Reshaping a nanobody against a winged helix-turn-helix protein

The target is a winged helix-turn-helix domain-containing protein from Paraburkholderia atlantica, possibly just one domain of the full protein. The site in question is a largely helical surface beside a short strand and loop. The binder is a 115-residue nanobody, numbered straight along its chain rather than by an antibody scheme.

Target sequence: MKIGDLEVVRASRVVLRSGVPVKLSNRAYDLLELLIDANGALVSTKTILTKVWPTTIVEENNIQVHIYALRRMLGQHKHLIQTSFGRGYRLALSVAPDLKNATTHRPGKRSRESNLMGIRTGISP

Starting nanobody: EVQLVESGGGLVQAGESLRLSCAASGSTFNIIFTGWYRQPPGKQREGVAAIEADGIIHYAESVKGRFAISKANAKNTVYLQMNSLRPEDTAVYYCKVLRGLRGYWGQGTQVTVSS

Folding the sequences together gives this model.
Amino acid sequence: MKIGDLEVVRASRVVLRSGVPVKLSNRAYDLLELLIDANGALVSTKTILTKVWPTTIVEENNIQVHIYALRRMLGQHKHLIQTSFGRGYRLALSVAPDLKNATTHRPGKRSRESNLMGIRTGISP
Amino acid sequence: EVQLVESGGGLVQAGESLRLSCAASGSTFNIIFTGWYRQPPGKQREGVAAIEADGIIHYAESVKGRFAISKANAKNTVYLQMNSLRPEDTAVYYCKVLRGLRGYWGQGTQVTVSS
């Protein structure tokens, strides 16, 4: 599965960038996998604590630390992990690796692109 | 080790504003998260607002549009501007930072909003 410029290999529990493993703690990987499995839905803070730390009592700051690590790993794609403060986190599914569908849905300063000419300003800038 | 000192709390009337400050001292390198939390009387502590090292800001739904978090990096200080205060905003307000993997809390400052 691809997320941004990363590939998640679930069988071996590794994340690759251009074929090279990215260093990621087991807890950060578990959190990433939980967000992937939710298919873009919000995963509550309570669910994250229960699923990622099933036998350990930890504070919410552990979630925040691992979210920070995942965002640093994602780099320019860090916006794919979205926070609903007080509620939970989600991984935006619109960033699936389908490059043909990379036509400018809010991913960046794309407004310029959309004025192909067709509807030309089709959707005006 | 990080020391946090909150200030700016007090008693105000509903509809008024307060500005809280949280000054950090000690080893303040690598602060990756700064947040405000509050504990209303007889309730669990809840998150209010936060700012991450990369500038992403978060708010609890109950305070969006009324509260604003900001920071002055040169002063190692984070602020919470609280406008249009309501009696339900009455709480002890705490500052929290994450430095690396370690979290630090302030002692808290009381905010009381009377009707």
């Amino acid at each position: 599965m691809k997320i941004g410029d990363l590939e998640v290999v679930r069988a071996s529990r590794v994340v690759l960038r251009s074929g090279v493993p990215v260093k990621l703690s087991n807890r950060a990987y578990d959190l990433l996998e939980l967000l992937i499995d939710a298919n873009g839905a919000l995963v509550s803070t309570k669910t994250i604590l229960t699923k990622v730390w099933p036998t350990t009592i930890v504070e919410e700051n552990n979630i925040q630390v691992h979210i920070y690590a995942l965002r640093r790993m994602l780099g320019q794609h860090k916006h794919l992990i979205q926070t609903s403060f007080g509620r939970g986190y989600r991984l935006a599914l619109s960033v699936a690796p389908d490059l043909k569908n990379a036509t400018t849905h809010r991913p960046g300063k794309r407004s310029r692109e959309s004025n192909l000419m067709g509807i030309r300003t089709g959707i005006s800038p | 080790e990080v020391q946090l000192v909150e200030s700016g709390g007090g008693l105000v009337q509903a509809g008024e504003s307060l500005r809280l400050s949280c000054a950090a001292s000690g080893s303040t390198f690598n602060i990756i998260f700064t947040g405000w939390y509050r504990q209303p009387p007889g309730k669990q502590r809840e998150g209010v607002a936060a700012i991450e090292a990369d500038g992403i800001i978060h708010y609890a739904e109950s305070v969006k549009g009324r509260f604003a978090i900001s920071k002055a990096n040169a002063k190692n200080t984070v602020y919470l501007q609280m406008n249009s205060l309501r009696p339900e905003d009455t709480a002890v307000y705490y500052c929290k930072v994450l430095r690396g993997l370690r979290g630090y809390w302030g002692q808290g400052t009381q905010v009381t909003v009377s009707s």

Every structure and every effect on binding described here comes from computation, not experiment. Each variant makes one replacement in the nanobody and is compared with the template, the best design up to that point.

1. How does G100->W alter the interaction with the target? Prediction: it is diminished. This replacement in the binder's CDR3 loop trades the smallest, most flexible residue for the largest. Neither the starting design nor the variant settles into a reliable position on the target, so no contact can account for the decline. G100 stays.

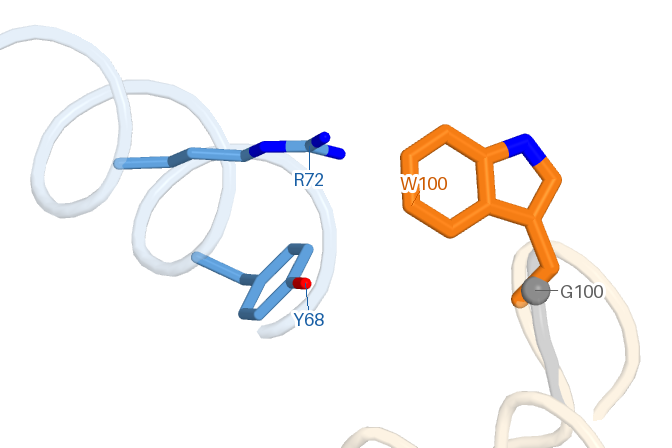
G100->W near target Y68 and R72, with the old side chain in gray, the new one in orange and target residues in blue. These views use one predicted model apiece and draw its polar contacts as dashes; only those that persist from model to model count as bonds in the text.

2. Is K96->L worth synthesizing if the goal is tighter binding? Prediction: no, it probably binds worse. Leucine removes a positive charge and a hydrogen-bond donor from the base of CDR3. The binding arrangement is uncertain both before and after, leaving the cause open. The template keeps its lysine.

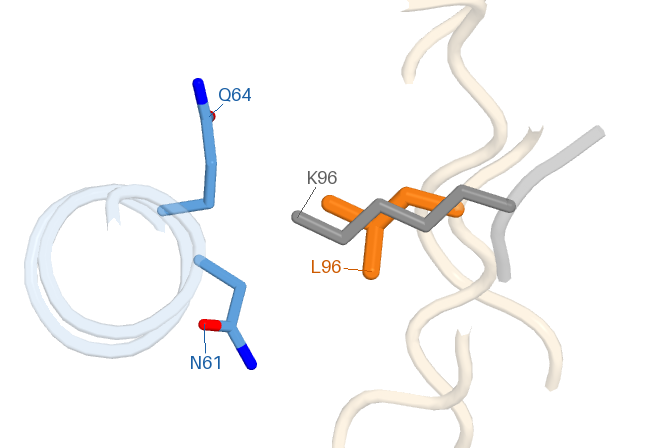
K96->L beside target N61 and Q64.

3. What does L98->Y do to binding? Prediction: negative. A branched aliphatic side chain in CDR3 gives way to a longer aromatic one with a hydroxyl. Again neither model is dependable enough to show why, and L98 remains.

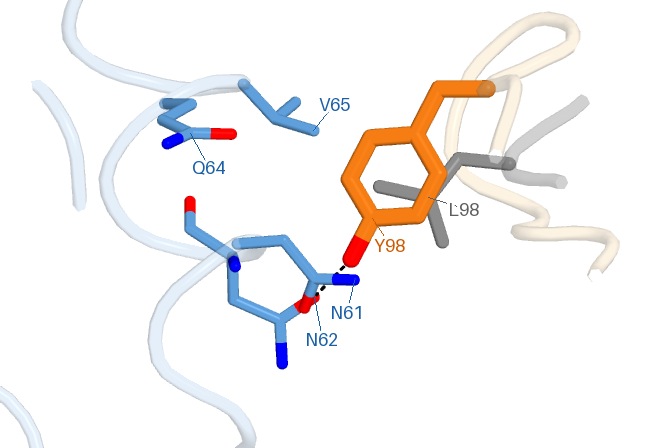
L98->Y with target N61, N62, Q64 and V65.

4. Does L101->F show enhanced affinity over the template? Prediction: yes, enhanced. The binder now takes up a credible position, with F101 of CDR3 resting against target N62, V65 and H66. A broad, rigid ring plausibly covers this patch of helix better than leucine, although the uncertain earlier model prevents a direct comparison. This variant becomes the template.

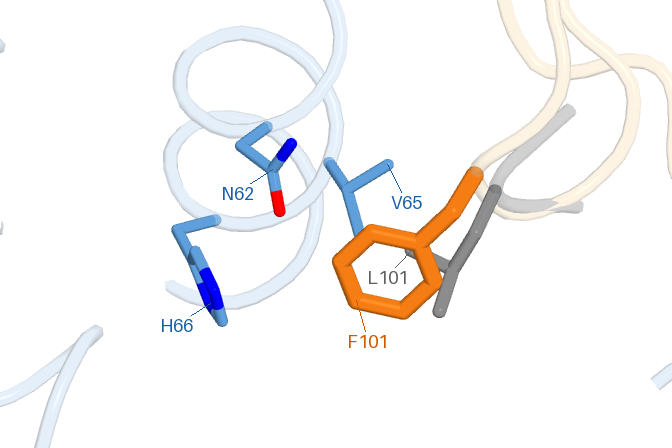
L101->F with target N62, V65 and H66, the old binder laid onto the new pose.

5. Does K96->P bind less well than the template? Prediction: yes, far less well. In the template, binder K96 forms a hydrogen bond to target N61. Proline cannot supply that bond and also restricts the backbone where CDR3 begins. Either may help explain why the variant has no reliable placement on the target. K96 is retained.

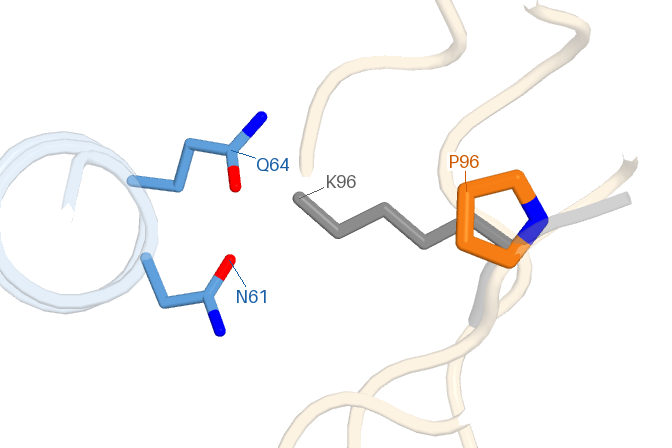
K96->P near target N61 and Q64, the variant laid onto the earlier design's pose.

6. How does H58->D change the interaction? Prediction: it is enhanced. This CDR2 position touches target T83 and F85 as either histidine or aspartate, but the binder shifts and its D54 comes against target K78. An added negative charge may suit a surface bearing target R71, R72 and K78, though the local contacts alone do not explain the gain. D58 joins the template.

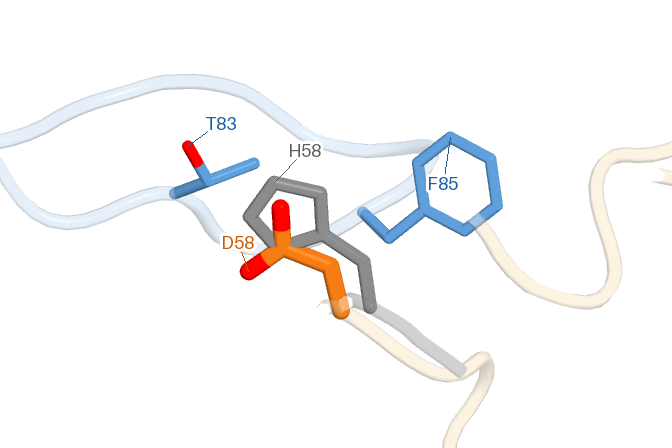
H58->D beside target T83 and F85.

7. Is A53->G worth making for tighter binding? Prediction: probably not; binding looks about the same. The methyl group of A53, in CDR2, leans on target Y68, whereas glycine hardly reaches it. The binder also moves, and its E52 gains a hydrogen bond to target T83, perhaps offsetting the lost packing. The template keeps A53.

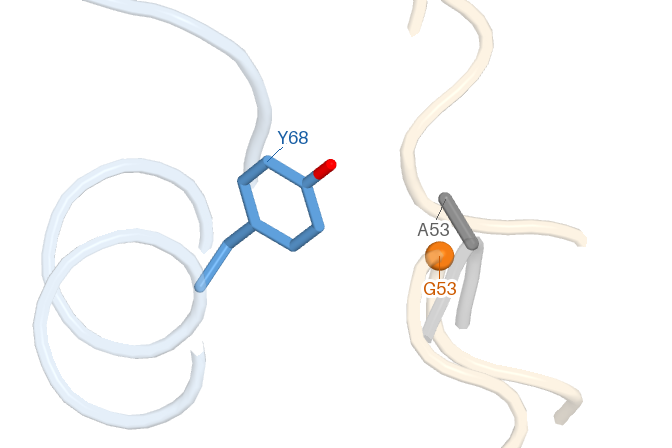
A53->G next to target Y68.

8. What is the effect of L98->E on binding? Prediction: strongly negative. Binder L98 lies against target N61 and Q64, and with glutamate there the complex loses its well-defined arrangement. Those target side chains are polar but uncharged, so a carboxylate enclosed by them may give up water without finding a countercharge. Leucine stays.

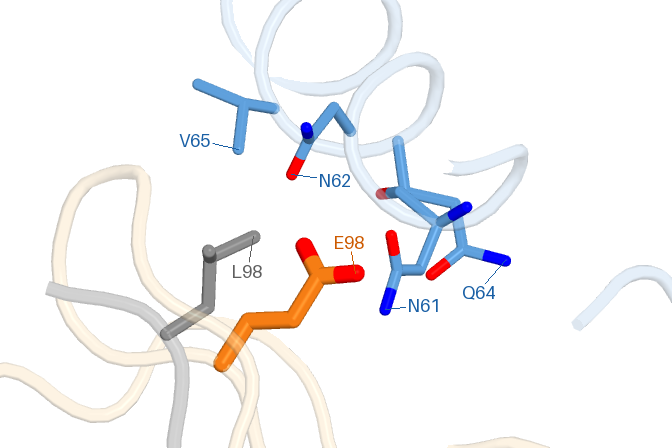
L98->E among target N61, N62, Q64 and V65.

9. Does L98->Y enhance affinity in the present template, which carries H58->D + L101->F? Prediction: no, it is greatly diminished. Leucine's packing against target N61 and Q64 gives way to a model with no trustworthy binding position. The likely reading is that tyrosine is too long or too flat for the space leucine fills. The template is unchanged.

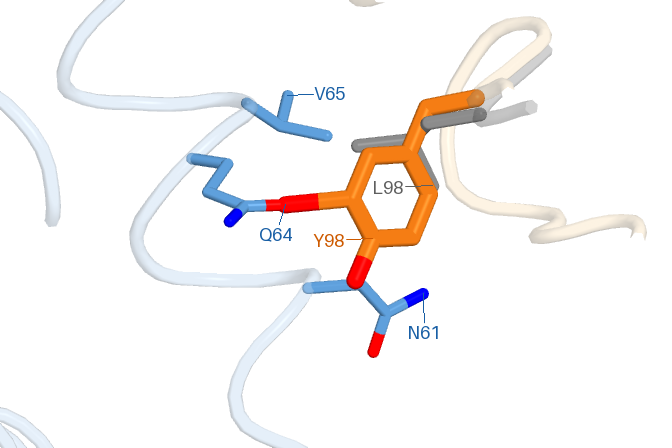
L98->Y with target N61, Q64 and V65.

10. Does E52->D weaken binding? Prediction: no, it binds better. In CDR2, E52 forms a salt bridge with target R71; the shorter D52 lies against target Y68 instead, and the binder shifts. Binder D58 takes over the bridge to R71, binder D54 pairs with target R72, and framework Y37 hydrogen-bonds to target Q64. In exchange, D54 gives up its packing and backbone hydrogen bond with target K78, and D58 leaves target F85. Shortening one acid seems to let two others find arginine partners. D52 is carried forward.

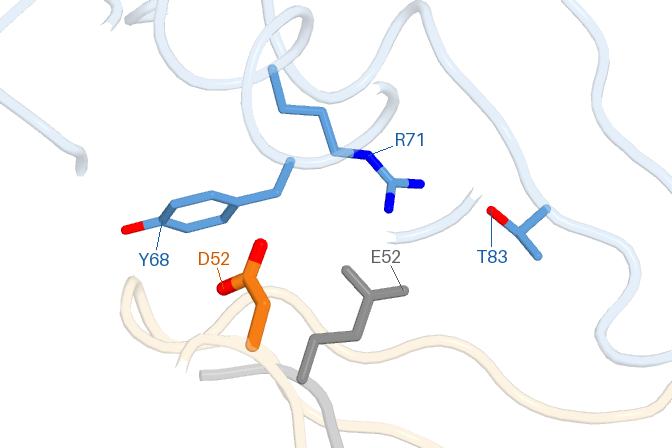
E52->D with target Y68, R71 and T83.

11. How does K96->Y alter the interaction? Prediction: it is sharply diminished. The template's hydrogen bond from binder K96 to target N61 gives way to an uncertain binding arrangement. Tyrosine can donate a hydrogen bond too, but from a bulky, rigid ring. With leucine and proline also faring poorly, the position appears to need lysine's flexible reach, its charged tip, or both. K96 stays.

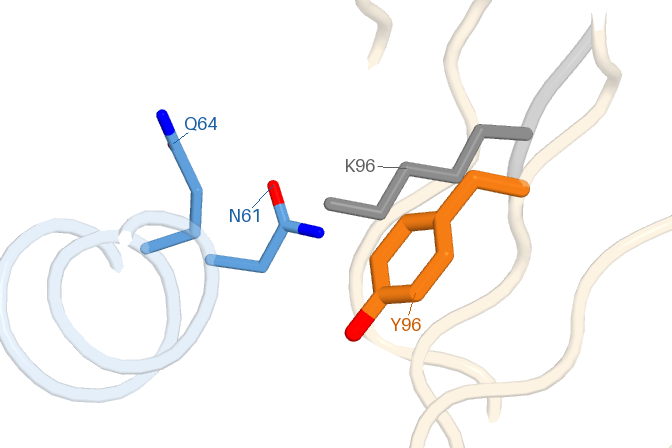
K96->Y beside target N61 and Q64.

12. Is F101->E worth synthesizing for tighter binding? Prediction: no, it probably binds worse. Binder F101 now contacts target N62, V65 and H66, along with I123 and P125 near the target's C-terminus, and a backbone hydrogen bond links it to target N61. Glutamate keeps only the V65 contact. A new hydrogen bond from binder K96 to target Q64 apparently cannot repay that loss, so F101 remains.

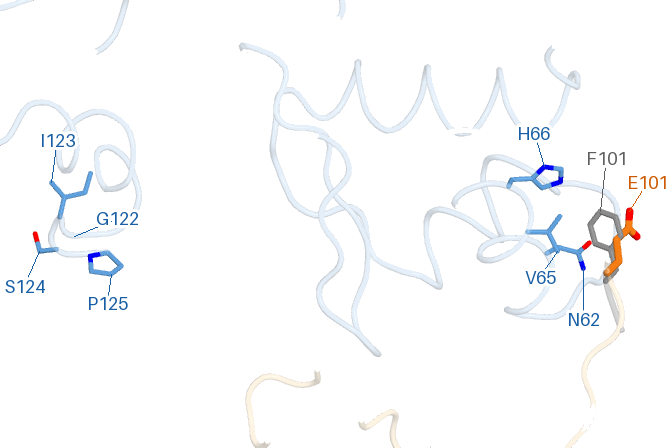
F101->E with target N62, V65, H66, I123 and P125.

13. How does L98->S affect binding? Prediction: negative. Serine exchanges leucine's packing on target N61 and Q64 for a hydrogen bond to N61, while binder K96 loses its own bond to that residue. One hydrogen bond thus displaces another, and the lost packing is the probable cost. L98 is kept.

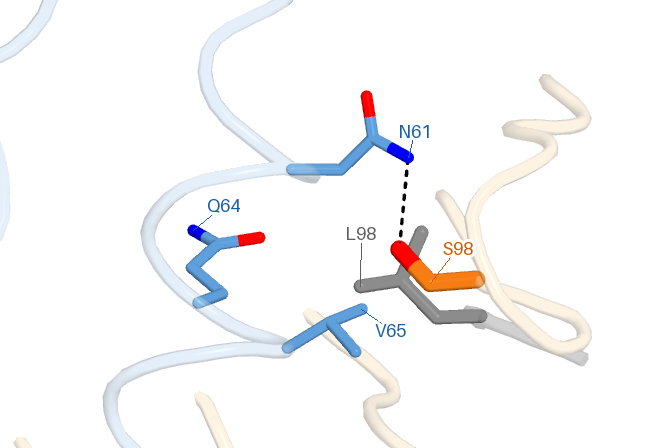
L98->S near target N61, Q64 and V65.

14. Does D54->Y show higher affinity than the template? Prediction: no, lower. The CDR2 aspartate makes a salt bridge with target R72. Tyrosine spreads across target Y68, R72 and K78 but has no charge to offer. On this basic patch, the ion pair appears to be worth more than broader contact, and D54 stays.

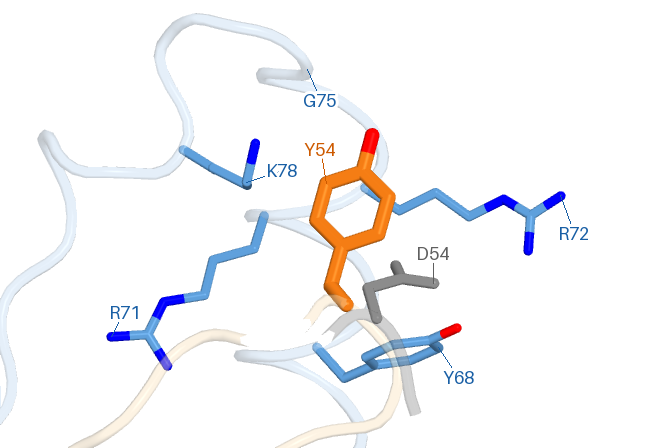
D54->Y with target Y68, R71, R72 and K78.

15. Does F101->A bind less well than the template? Prediction: yes, less well. Alanine only grazes target N61 and V65, losing the ring's broad packing and the backbone hydrogen bond to N61. Since alanine is uncharged, the result suggests that removing the ring is costly in itself, apart from any charge that glutamate brings. The template retains F101.

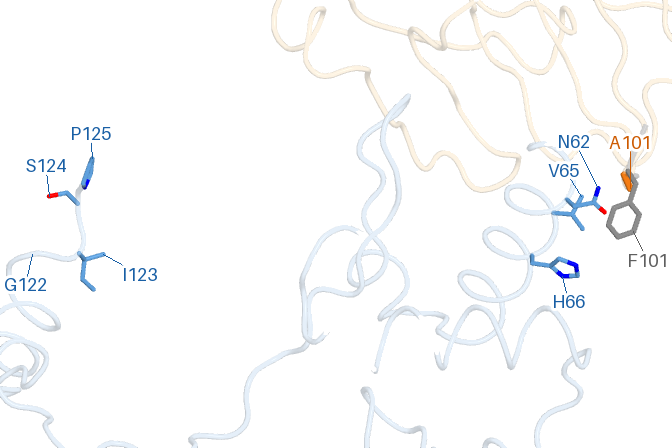
F101->A with target N62, V65, H66, I123 and P125.

16. How does Y59->V change the interaction? Prediction: it is diminished. Y59, in CDR2, shares a backbone-to-backbone hydrogen bond with target F85, whereas valine makes no lasting contact. The binder shifts: its F33 leaves target F85, its D58 moves against that residue, and its K96 bonds to target Q64. Valine has the same backbone groups, so the tyrosine side chain may help hold them in place. Y59 stays.

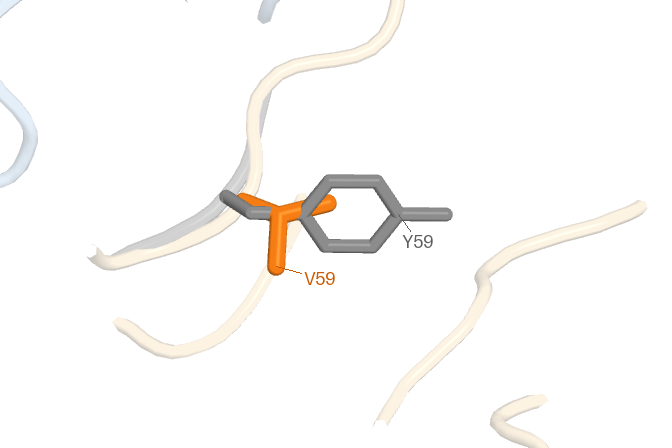
Y59->V, the old binder laid onto the new pose, with no target residue close enough to draw.

17. Would F101->S be worth making for tighter binding? Prediction: no, it probably binds worse. Like alanine, serine just brushes target N61 and V65 and loses the backbone hydrogen bond. Binder K96 again gains a bond to target Q64, but a small polar side chain seems no substitute for the ring. F101 is kept.

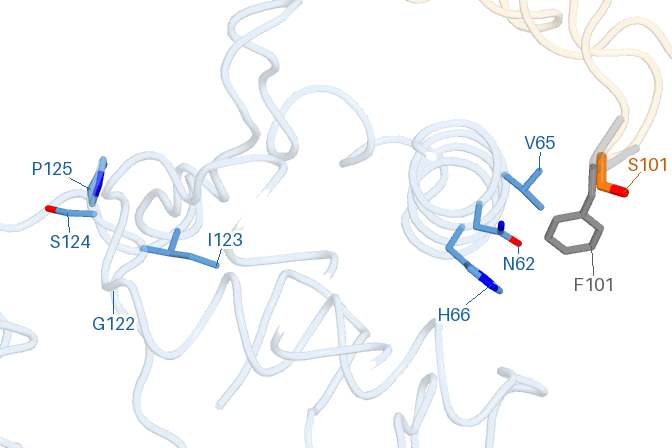
F101->S with target N62, V65, H66, I123 and P125.

18. What is the effect of F33->M on binding? Prediction: positive. In CDR1, F33 touches target Q64 and F85, while methionine touches only Q64. Binder D58 trades a hydrogen bond to target T83 for packing on target F85, binder L98 reaches target V65, and binder K96 bonds to target Q64. The slimmer, flexible side chain may let its neighbors settle closer. The K96 bond also appears in variants that fare worse, so it is unlikely to explain the gain alone. M33 enters the template.

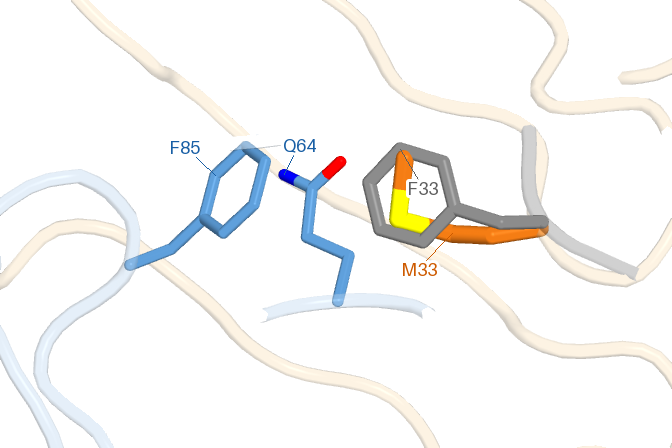
F33->M beside target Q64 and F85.

19. Does Y59->F enhance affinity over the template? Prediction: no, it is comparable. Phenylalanine preserves the backbone-to-backbone hydrogen bond with target F85. Set beside the valine result, this suggests that the aromatic ring matters and the hydroxyl is dispensable. The template keeps Y59.

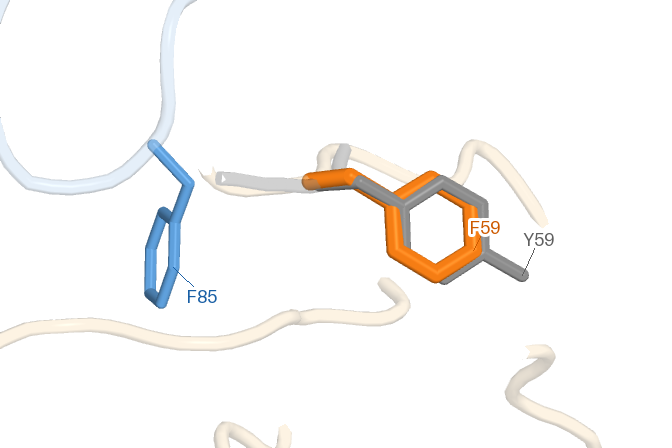
Y59->F next to target F85.

The best design overall carries F33->M + E52->D + H58->D + L101->F. It is predicted to bind far better than the starting nanobody, though confidence in its modelled interface is only moderate.

Final nanobody: EVQLVESGGGLVQAGESLRLSCAASGSTFNIIMTGWYRQPPGKQREGVAAIDADGIIDYAESVKGRFAISKANAKNTVYLQMNSLRPEDTAVYYCKVLRGFRGYWGQGTQVTVSS

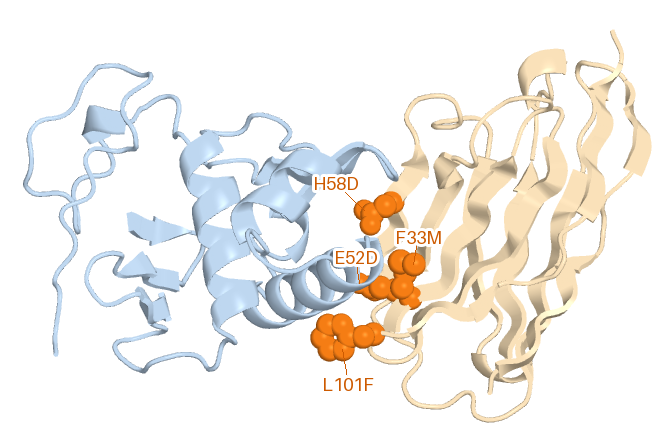
The whole final complex, with the target in pale blue, the binder in pale orange and side chains that differ from the start as orange spheres.

What does this target want from a binder? Along the helix from target N61 to V65, the predictions favor three CDR3 residues: lysine at 96 to hydrogen-bond with N61 and Q64, leucine at 98 to pack on N61, Q64 and V65, and phenylalanine at 101 to cover N62 and V65. Nearby, they prefer flexible methionine to phenylalanine at binder position 33, against target Q64.

For the target's basic patch, the predictions favor short acids in CDR2: D54 paired with target R72, D58 paired with target R71, and D52 lying against target Y68. At target F85, they favor a backbone hydrogen bond from an aromatic residue at binder position 59, either tyrosine or phenylalanine. Binder I32, Y37, A50 and I56 also contribute contacts but are untested, and position 53 accepts alanine or glycine.

The predictions argue against small or acidic residues at binder position 101, tyrosine in place of the acid at 54, valine at 59 and, less securely, tryptophan at 100. Above all, they disfavor proline or tyrosine at 96 and glutamate or tyrosine at 98, where one replacement is enough to unsettle the whole modelled complex.